Supplementary Note: Computed effects of side-chain replacements in a 63-residue minibinder against the response regulator PleD

The target was the response regulator PleD from a member of the Planctomycetota.

Target sequence: MTKRVLDIGNCAFDHTAIRRMLEQRFGAEVRQAHSQAQALGMLKDVDLVLVNRRMDEDDSDGMPIIEAIKSNPETAHIPVMLISNFADYQSRAEKAGAAPGFGKGEMNSPATIERLAACLGEAVR

Starting minibinder sequence: QPSDAEIDRSFERQLRRYEDGDPEALISLARIAKSGRLTPRQREIVRRLLRRAGSEAFAFAFQ

Predicted complex (target, then binder):
Amino acid sequence: MTKRVLDIGNCAFDHTAIRRMLEQRFGAEVRQAHSQAQALGMLKDVDLVLVNRRMDEDDSDGMPIIEAIKSNPETAHIPVMLISNFADYQSRAEKAGAAPGFGKGEMNSPATIERLAACLGEAVR
Amino acid sequence: QPSDAEIDRSFERQLRRYEDGDPEALISLARIAKSGRLTPRQREIVRRLLRRAGSEAFAFAFQ
Repeated sequence: MTKRVLDIGNCAFDHTAIRRMLEQRFGAEVRQAHSQAQALGMLKDVDLVLVNRRMDEDDSDGMPIIEAIKSNPETAHIPVMLISNFADYQSRAEKAGAAPGFGKGEMNSPATIERLAACLGEAVR
Repeated sequence: QPSDAEIDRSFERQLRRYEDGDPEALISLARIAKSGRLTPRQREIVRRLLRRAGSEAFAFAFQ
């Protein structure tokens, strides 16, 4: 069963890297959103949401997107991960209901792959 | 693969963010530099920033 991931707020370089990792490791289908408004309209049948700490297009904070998804009973079931290399941001995201996330410097680490597998199922490679 | 224009935009945005005080942007710059997609001038800018920031970030980008 193909899992669907929504990647929110990354620049083209980072989105491409994330998409390739998810496609290669999990066989996932990956879509991109660039803003909170766009992302909240794209949550149907999504298995995992990735939220960049800072939206590439307008520098806005990604944390409110996590809060919006988790405070809405219709979407609160969707696992959400913050993308940040800083532990304090990850802790704040987890207190808001996010799953343990990862940083771009750790994208292919065994710990990151384990966290993704908890949301997406076992890696295909 | 992102286009050269998309790479240039990513570089410019991350450089501005770093200069404005976001230390996480340096990690993104290091990743872009490691990809081999930056011009020699852009790579030298990142190299100087990484040296100023410390050895761990420098080793990541220029291993």

All structures and outcomes described here were computed from models rather than measured, so every effect on binding should be read as a prediction.

1. Design 1 carried the replacement Asp22→Phe. With this change made, recognition of the target was predicted to deteriorate severely, and the starting design was retained. Binder Asp22 sat in the loop between helices 1 and 2, where it formed salt bridges with target Arg53 and Arg54. Phe22 had no dependable modelled placement, so its own contacts could not be read. The likely reason is charge: an aromatic ring cannot replace an acid that pairs with two arginines.

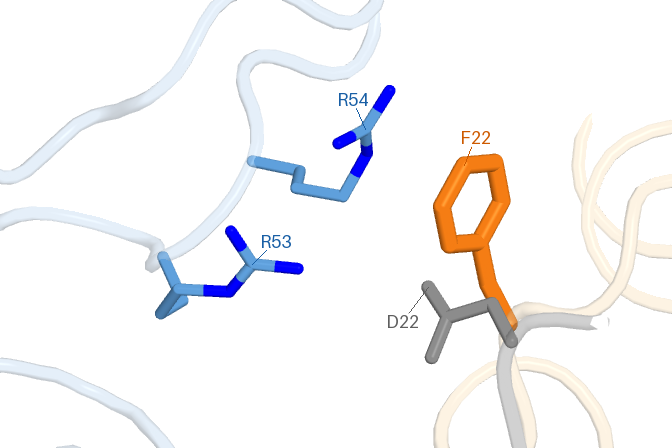
Close-up of Asp22→Phe, with the old side chain in gray, the new one in orange and target residues Arg53 and Arg54 in blue. Only one of the repeated predictions is pictured each time, with dashes for its possible hydrogen bonds; the text follows the consensus of the predictions, so the two can differ.

2. Design 2 combined Glu6→Leu and Gln14→Tyr, both in binder helix 1. All told, the double variant was predicted to bind the target no differently, and it was not carried forward. Glu6 had rested against target Ala12, a contact that Leu6 hardly kept. Gln14 had only grazed target Asp14 and Asp56, whereas Tyr14 lay against target Cys11 and hydrogen-bonded to target Asp14. Nearby, binder Arg13 and Arg17 exchanged their salt bridges with target Asp56 for hydrogen bonds to the backbone of target Asp56 and Met55, respectively. These gains and losses may have offset one another, although the pair does not show what either replacement did alone.

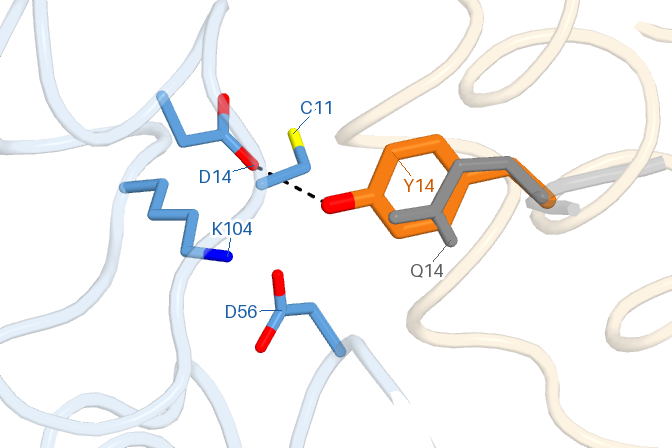
Close-up of Gln14→Tyr, with target residues Cys11, Asp14, Asp56 and Lys104.

3. Design 3 returned to the binder's loop with Asp22→Leu. Scored against the best design so far, the verdict was a large predicted loss, and Asp22 stayed. The original side chain paired with target Arg53 and Arg54; the model gave no trustworthy position for Leu22. Leucine is smaller than phenylalanine but equally uncharged, so the result is consistent with a need for negative charge opposite the two target arginines.

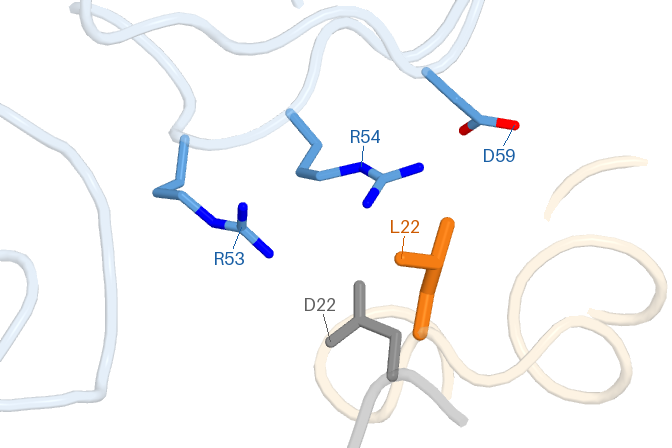
Close-up of Asp22→Leu, with target residues Arg53, Arg54 and Asp59.

4. Design 4 carried Ile32→Leu, in binder helix 2. Engineered into the best design so far, the replacement was predicted to tighten binding to the target, and it was carried forward. Ile32 had lain against target Phe13, and Leu32 did the same. Both side chains are hydrophobic and contain the same number of atoms, so the difference presumably lies in their branching and fit against the ring. The contacts themselves do not show why leucine was preferred.

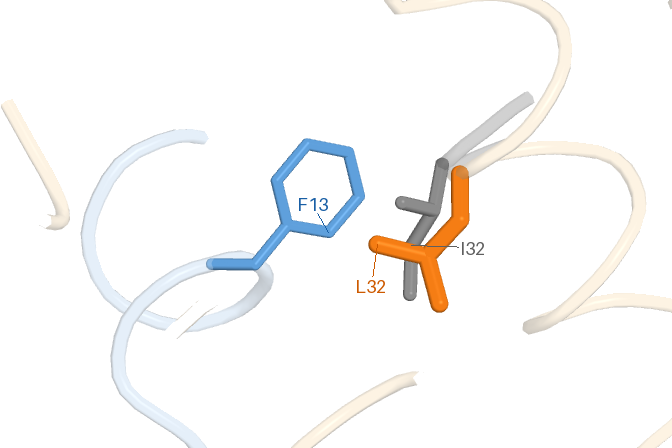
Close-up of Ile32→Leu, with target residue Phe13.

5. Design 5, built on the Leu32 design, paired Glu6→Leu with Gln14→Arg in helix 1. With both changes made, recognition of the target was predicted to deteriorate severely, and neither was kept. Glu6 had been in contact with target Ala12, while Gln14 had only brushed target Asp56. Neither new side chain was placed reliably. An arginine near target Asp14 and Asp56 might have been expected to help on charge grounds, so simple electrostatics does not account for the result, and the two replacements cannot be separated.

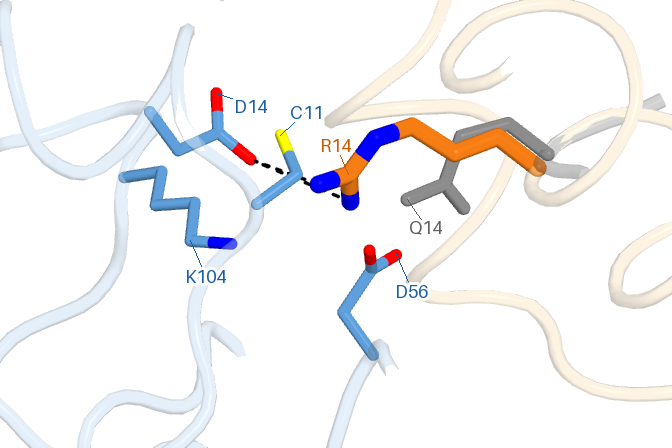
Close-up of Gln14→Arg, with target residues Cys11, Asp14, Asp56 and Lys104.

6. Design 6 tested Arg31→Tyr in binder helix 2. All told, the variant was predicted to bind the target much more weakly, and Arg31 was retained. This arginine lay along target Phe13 and Lys104 and formed a salt bridge with target Asp14. Tyr31 had no dependable modelled placement. Tyrosine can stack on a ring but carries no positive charge, so loss of the pairing with target Asp14 is a plausible cause.

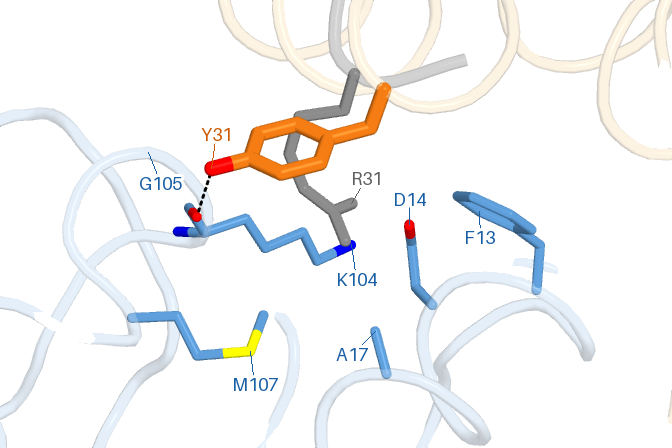
Close-up of Arg31→Tyr, with target residues Phe13, Asp14, Ala17, Lys104, Gly105 and Met107.

7. Design 7 joined Glu24→Lys to Leu32→Asn, both in helix 2. Scored together, they gave a large predicted loss, and both were dropped. Glu24 was among the most connected binder residues: it formed a salt bridge with target Arg53, hydrogen-bonded to target Ser84 and Asn85, and touched target Ser84 and Phe86. Leu32 covered target Phe13. Neither replacement could be positioned with confidence. Lysine reverses the charge facing target Arg53, and asparagine sets a polar group against an aromatic ring; either could have contributed, and the pair does not say which.

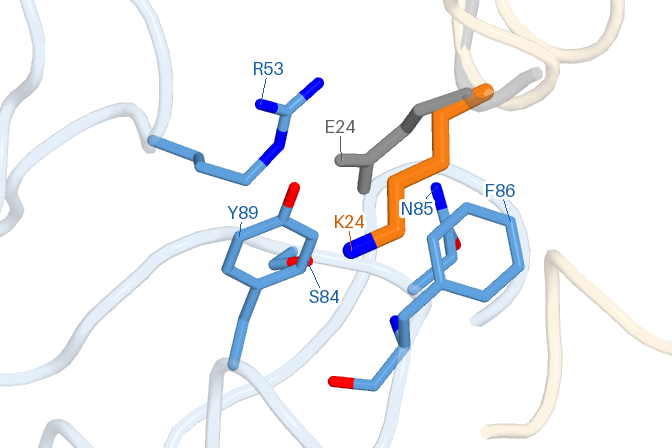
Close-up of Glu24→Lys, with the variant laid onto the earlier design's pose and target residues Arg53, Ser84, Asn85, Phe86 and Tyr89.

8. Design 8 combined Ser10→Gly in helix 1 with Leu32→Phe in helix 2. Engineered into the best design so far, the pair was predicted to loosen binding to the target, and it was not adopted. Ser10 had touched target Cys11, but Gly10, which has no side chain, made no steady contact. Phe32 still lay against target Phe13. Binder Arg17 lost its salt bridge with target Asp56 and gained a hydrogen bond to the backbone of target Met55, while binder Arg13 gained contacts at target Asp56. The missing contact at position 10 is one possible reason, but Phe32 cannot be excluded.

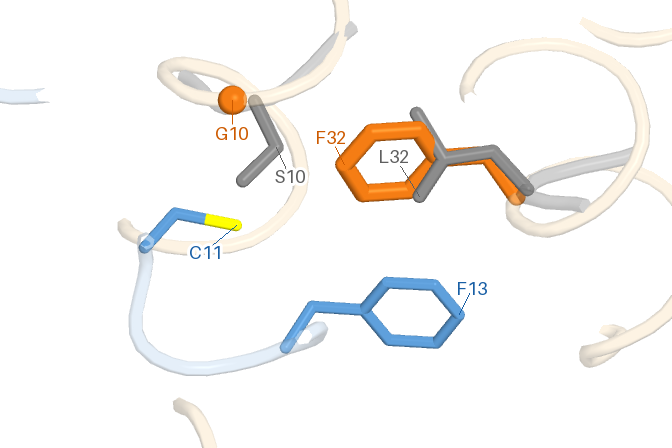
Close-up of Ser10→Gly and Leu32→Phe, with target residues Cys11 and Phe13.

9. Design 9 tested Gln14→Tyr alone. With this change made, recognition of the target was predicted to continue essentially unaltered, and Gln14 was kept. Tyr14 again lay against target Cys11 and hydrogen-bonded to target Asp14, where Gln14 had done little. Binder Arg13 and Arg17 shifted just as they had in design 8, including the loss of the Arg17 salt bridge with target Asp56. That rearrangement therefore need not be costly in itself, and the new tyrosine contacts brought no predicted net benefit.

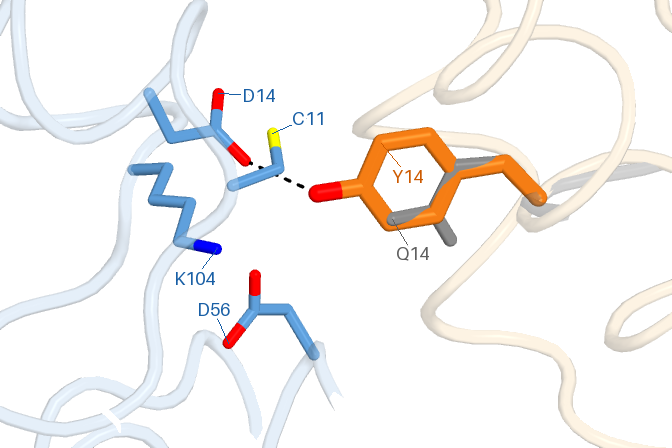
Close-up of Gln14→Tyr, with target residues Cys11, Asp14, Asp56 and Lys104.

10. Design 10 carried Glu24→Arg and Ile27→Leu, both in helix 2. All told, this variant was predicted to bind the target much more weakly, and neither replacement was retained. Glu24 supplied the salt bridge with target Arg53 and the hydrogen bonds to target Ser84 and Asn85; Ile27 lay against target Asn85. The model placed neither new side chain reliably. Arginine at position 24 would set like charges together near target Arg53, a probable penalty, though the share due to Leu27 is unknown.

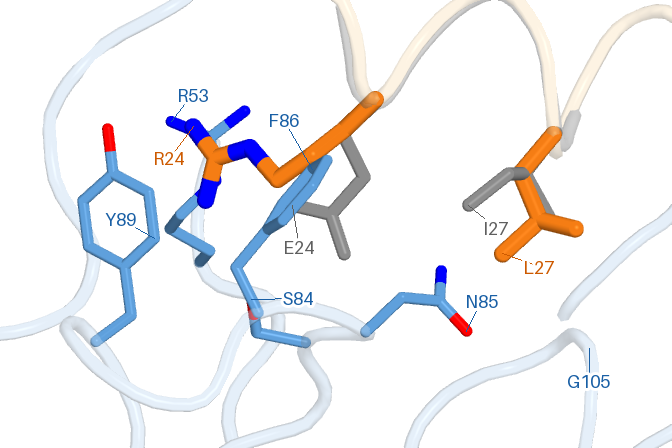
Close-up of Glu24→Arg and Ile27→Leu, with the variant laid onto the earlier design's pose and target residues Arg53, Ser84, Asn85, Phe86, Tyr89 and Gly105.

11. Design 11 repeated Asp22→Leu, this time with Leu32 in the background. Scored again, the verdict was a large predicted loss, and Asp22 remained. In this background Asp22 paired with target Arg53 and Arg54 and also lay against Arg54. Leu22 once more lacked a trustworthy position. The improvement at position 32 had evidently not relaxed the requirement at position 22, in keeping with a need for charge there.

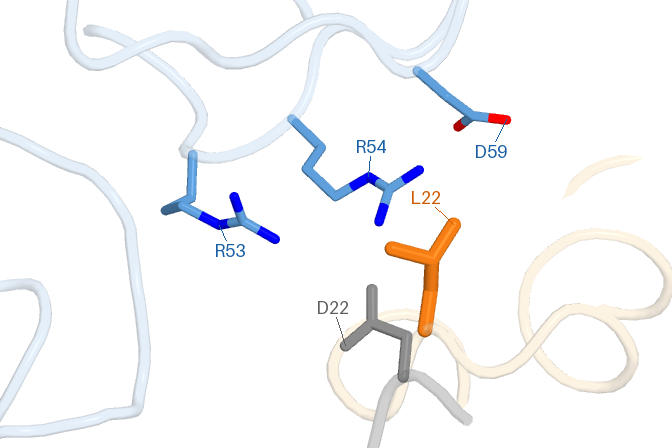
Close-up of Asp22→Leu, with target residues Arg53, Arg54 and Asp59.

12. Design 12 combined Asp22→Glu in the loop with Arg31→Gln in helix 2. Engineered into the best design so far, the two were predicted to loosen binding to the target by a large margin, and both were rejected. Glu22 retained the negative charge that faces target Arg53 and Arg54 but was longer than aspartate. Gln31 gave up the positive charge that had paired with target Asp14. Neither was confidently placed. The lost charge at position 31 is a reasonable suspect, but whether glutamate is tolerated at position 22 remains unresolved.

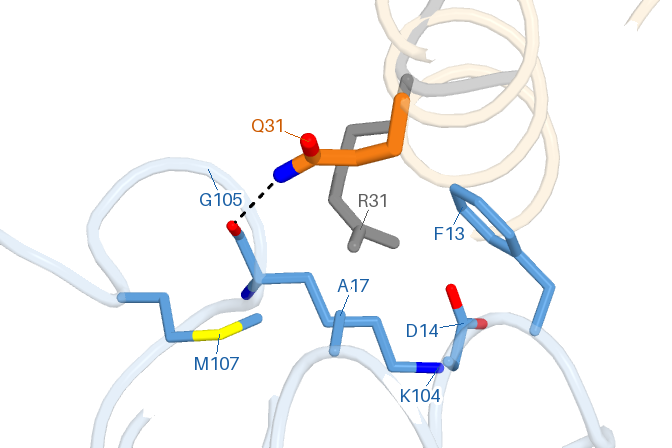
Close-up of Arg31→Gln, with target residues Phe13, Asp14, Ala17, Lys104, Gly105 and Met107.

13. Design 13 paired Ser28→Ala with Leu32→Phe in helix 2. With both made, recognition of the target was predicted to deteriorate severely, and the best design so far stood. Ser28 had only grazed target Asp14, and Ala28 made no steady contact. Phe32 kept its place against target Phe13. Elsewhere, binder Glu6 lost its contact with target Ala12, while Arg13 and Arg17 gained hydrogen bonds to the target backbone. These modest changes do not explain so large a loss.

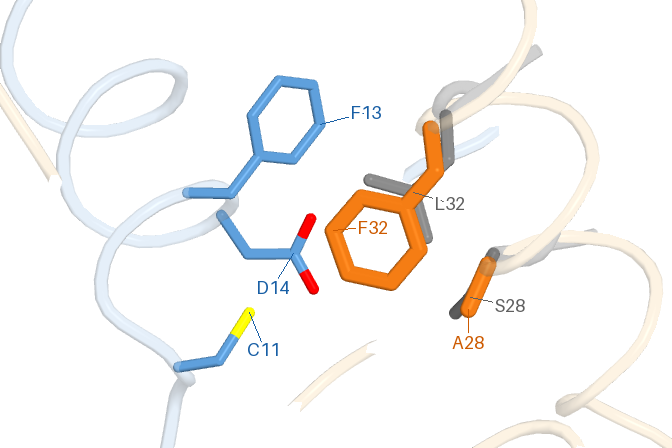
Close-up of Ser28→Ala and Leu32→Phe, with target residues Cys11, Phe13 and Asp14.

14. Design 14 carried Pro2→Trp, in the loop preceding helix 1. All told, the variant was predicted to bind the target much more weakly, and Pro2 was kept. The proline had nestled against target Ala12, Phe13 and Thr16. Trp2 had no dependable modelled placement. Tryptophan is far bulkier than proline, so a lack of room beside these target residues is a likely explanation.

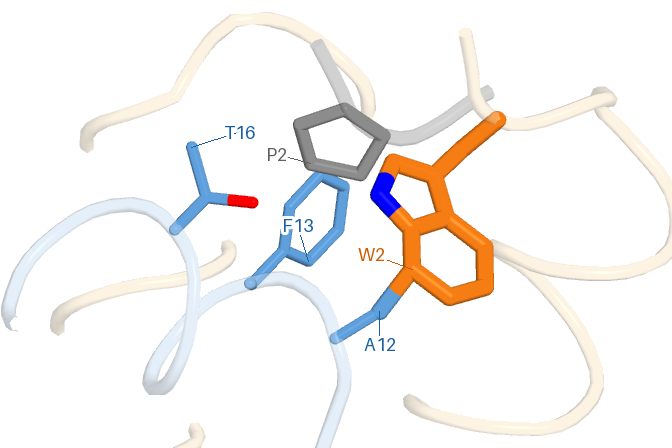
Close-up of Pro2→Trp, with target residues Ala12, Phe13 and Thr16.

15. Design 15 tested Glu24→Val alone. Scored in this way, the replacement gave a large predicted loss, and Glu24 was retained. Valine can supply neither the salt bridge with target Arg53 nor the side-chain hydrogen bonds to target Ser84 and Asn85. Its position was not modelled reliably. Here no second replacement clouded the result, which suggests that the charge and polarity of glutamate matter at this point.

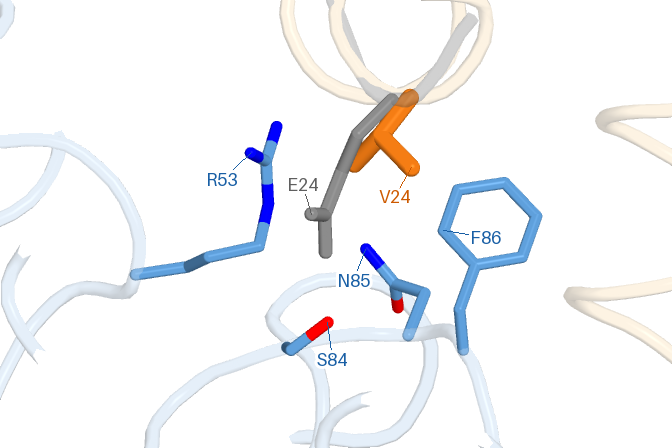
Close-up of Glu24→Val, with the variant laid onto the earlier design's pose and target residues Arg53, Ser84, Asn85 and Phe86.

16. Design 16 combined Ser10→Ile and Arg13→Tyr in helix 1. Engineered into the best design so far, the pair was predicted to loosen binding to the target by a large margin, and it was discarded. Ile10 broadened the contact with target Cys11 to include Ala12 and Phe13. Tyr13 still lay against target Asp56 but lost the salt bridge made by Arg13, and binder Arg17 also lost its bonds to Asp56. The weakened charge pairing around target Asp56 probably outweighed the added hydrophobic contact, although neither replacement was tested alone.

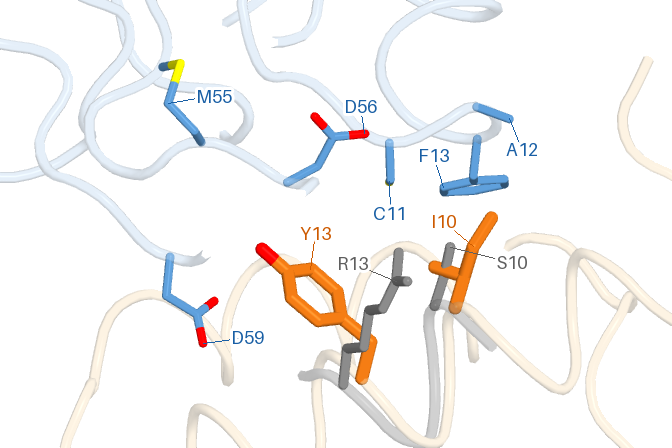
Close-up of Ser10→Ile and Arg13→Tyr, with target residues Cys11, Ala12, Phe13, Met55, Asp56 and Asp59.

17. Design 17 carried Pro2→Leu in the first loop and Pro23→Ile at the start of helix 2. With both made, recognition of the target was predicted to deteriorate, and both prolines were kept. Leu2 touched the same target residues as Pro2, namely Ala12, Phe13 and Thr16, and Ile23 still met target Phe86. Binder Ser28 even gained a hydrogen bond to target Asp14, while Glu6 lost its contact with target Ala12. The contacts offer no clear reason for the loss. Proline's rigidity may have mattered, but this remains a guess.

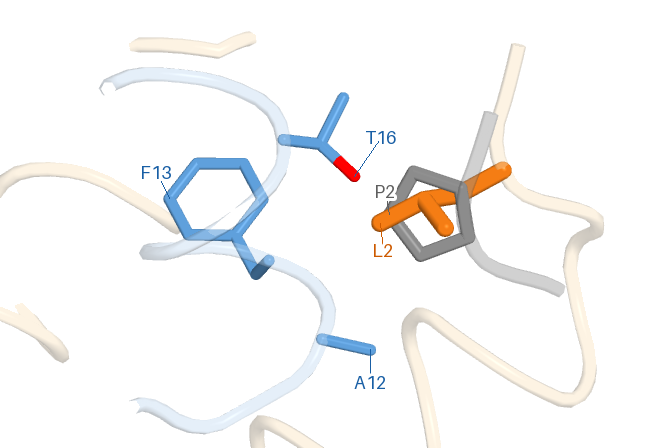
Close-up of Pro2→Leu, with target residues Ala12, Phe13 and Thr16.

18. Design 18 joined Arg17→Leu in helix 1 to Ile27→Val in helix 2. All told, the variant was predicted to bind the target more weakly, and it was not carried forward. Arg17 had formed salt bridges with target Asp56 and Asp59, despite lying close to the like-charged target Arg54. Leu17 kept only the contact with Arg54. Binder Arg13 moved its salt bridge from target Asp56 to Asp59, while Val27 still touched target Asn85. Loss of the Arg17 charge is the likelier cause, but the pairing leaves some doubt.

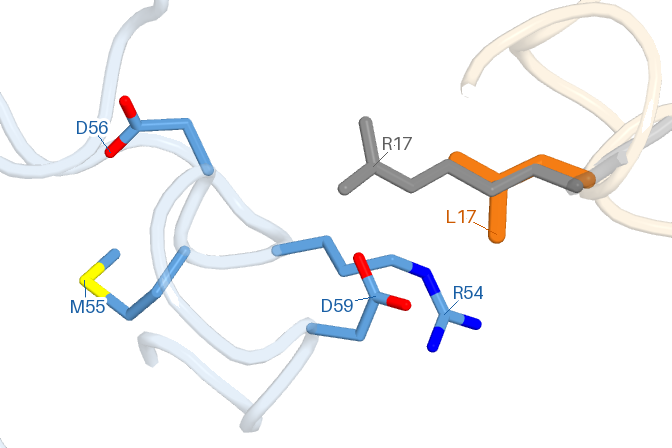
Close-up of Arg17→Leu, with target residues Arg54, Met55, Asp56 and Asp59.

19. Design 19 combined Ser10→Ile in helix 1 with Ala61→Val in helix 4. Scored together, they gave a predicted gain, and both were carried forward. Ser10 had touched only target Cys11, whereas Ile10 reached both Cys11 and Phe13. Position 61 made no steady contact with the target before or after the change. Binder Pro2 lost its contact with target Thr16. The larger hydrophobic surface at position 10 is the more direct explanation, but an indirect contribution from Val61 cannot be ruled out.

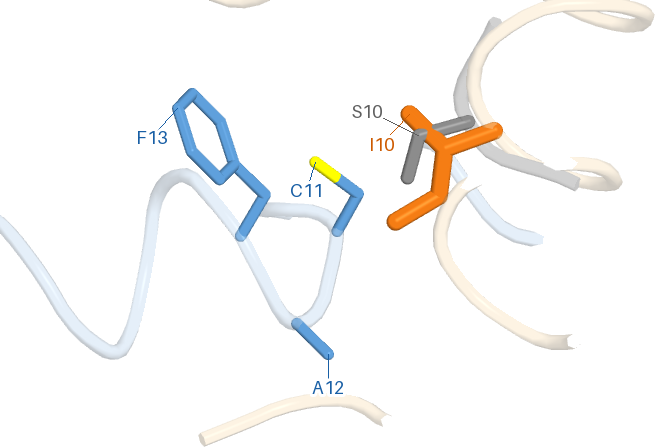
Close-up of Ser10→Ile, with target residues Cys11, Ala12 and Phe13.

Design 19 was the best overall. It differed from the starting design by Ser10→Ile, Ile32→Leu and Ala61→Val, and was predicted to bind far better than that design.

Final minibinder sequence: QPSDAEIDRIFERQLRRYEDGDPEALISLARLAKSGRLTPRQREIVRRLLRRAGSEAFAFVFQ

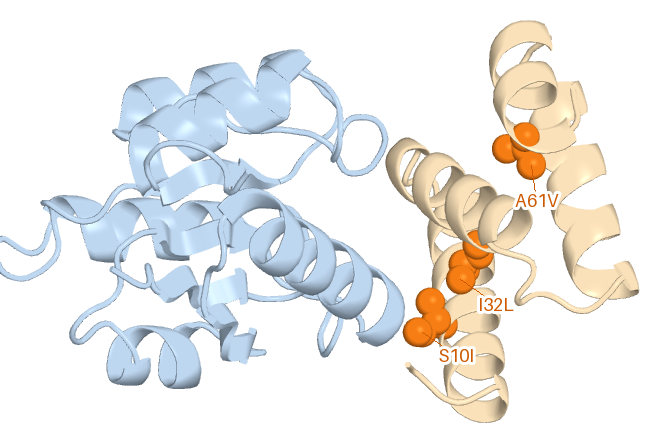
The whole final complex, with the target in pale blue, the binder in pale orange and the side chains that differ from the starting design as orange spheres.

Taken together, the predictions favored a binder that covers target Phe13 with hydrophobic side chains and surrounds it with matched charges. Leucine was preferred to isoleucine at position 32. Phenylalanine and asparagine there appeared only in weaker pairs, so their own effects are uncertain. Isoleucine at position 10 belonged to both a favorable and an unfavorable pair, which makes it promising but unproven.

The acidic positions were the least forgiving. Asp22, facing target Arg53 and Arg54, did not tolerate uncharged Phe or Leu, and Glu was tested only alongside another change. Glu24, facing target Arg53, Ser84 and Asn85, did not tolerate Val, and the pairs that introduced Lys or Arg also fared badly. Arg31, opposite target Asp14, was poorly replaced by Tyr. The predictions also favored keeping Arg13 and Arg17 near target Asp56 and Asp59, though each was replaced only as part of a pair.

A small residue suited position 2, where Trp was strongly disfavored. Position 14 accepted Tyr without benefit. In general, the predictions advise against removing or reversing charges that face target arginines or aspartates, and against assuming that an added or preserved contact will improve binding.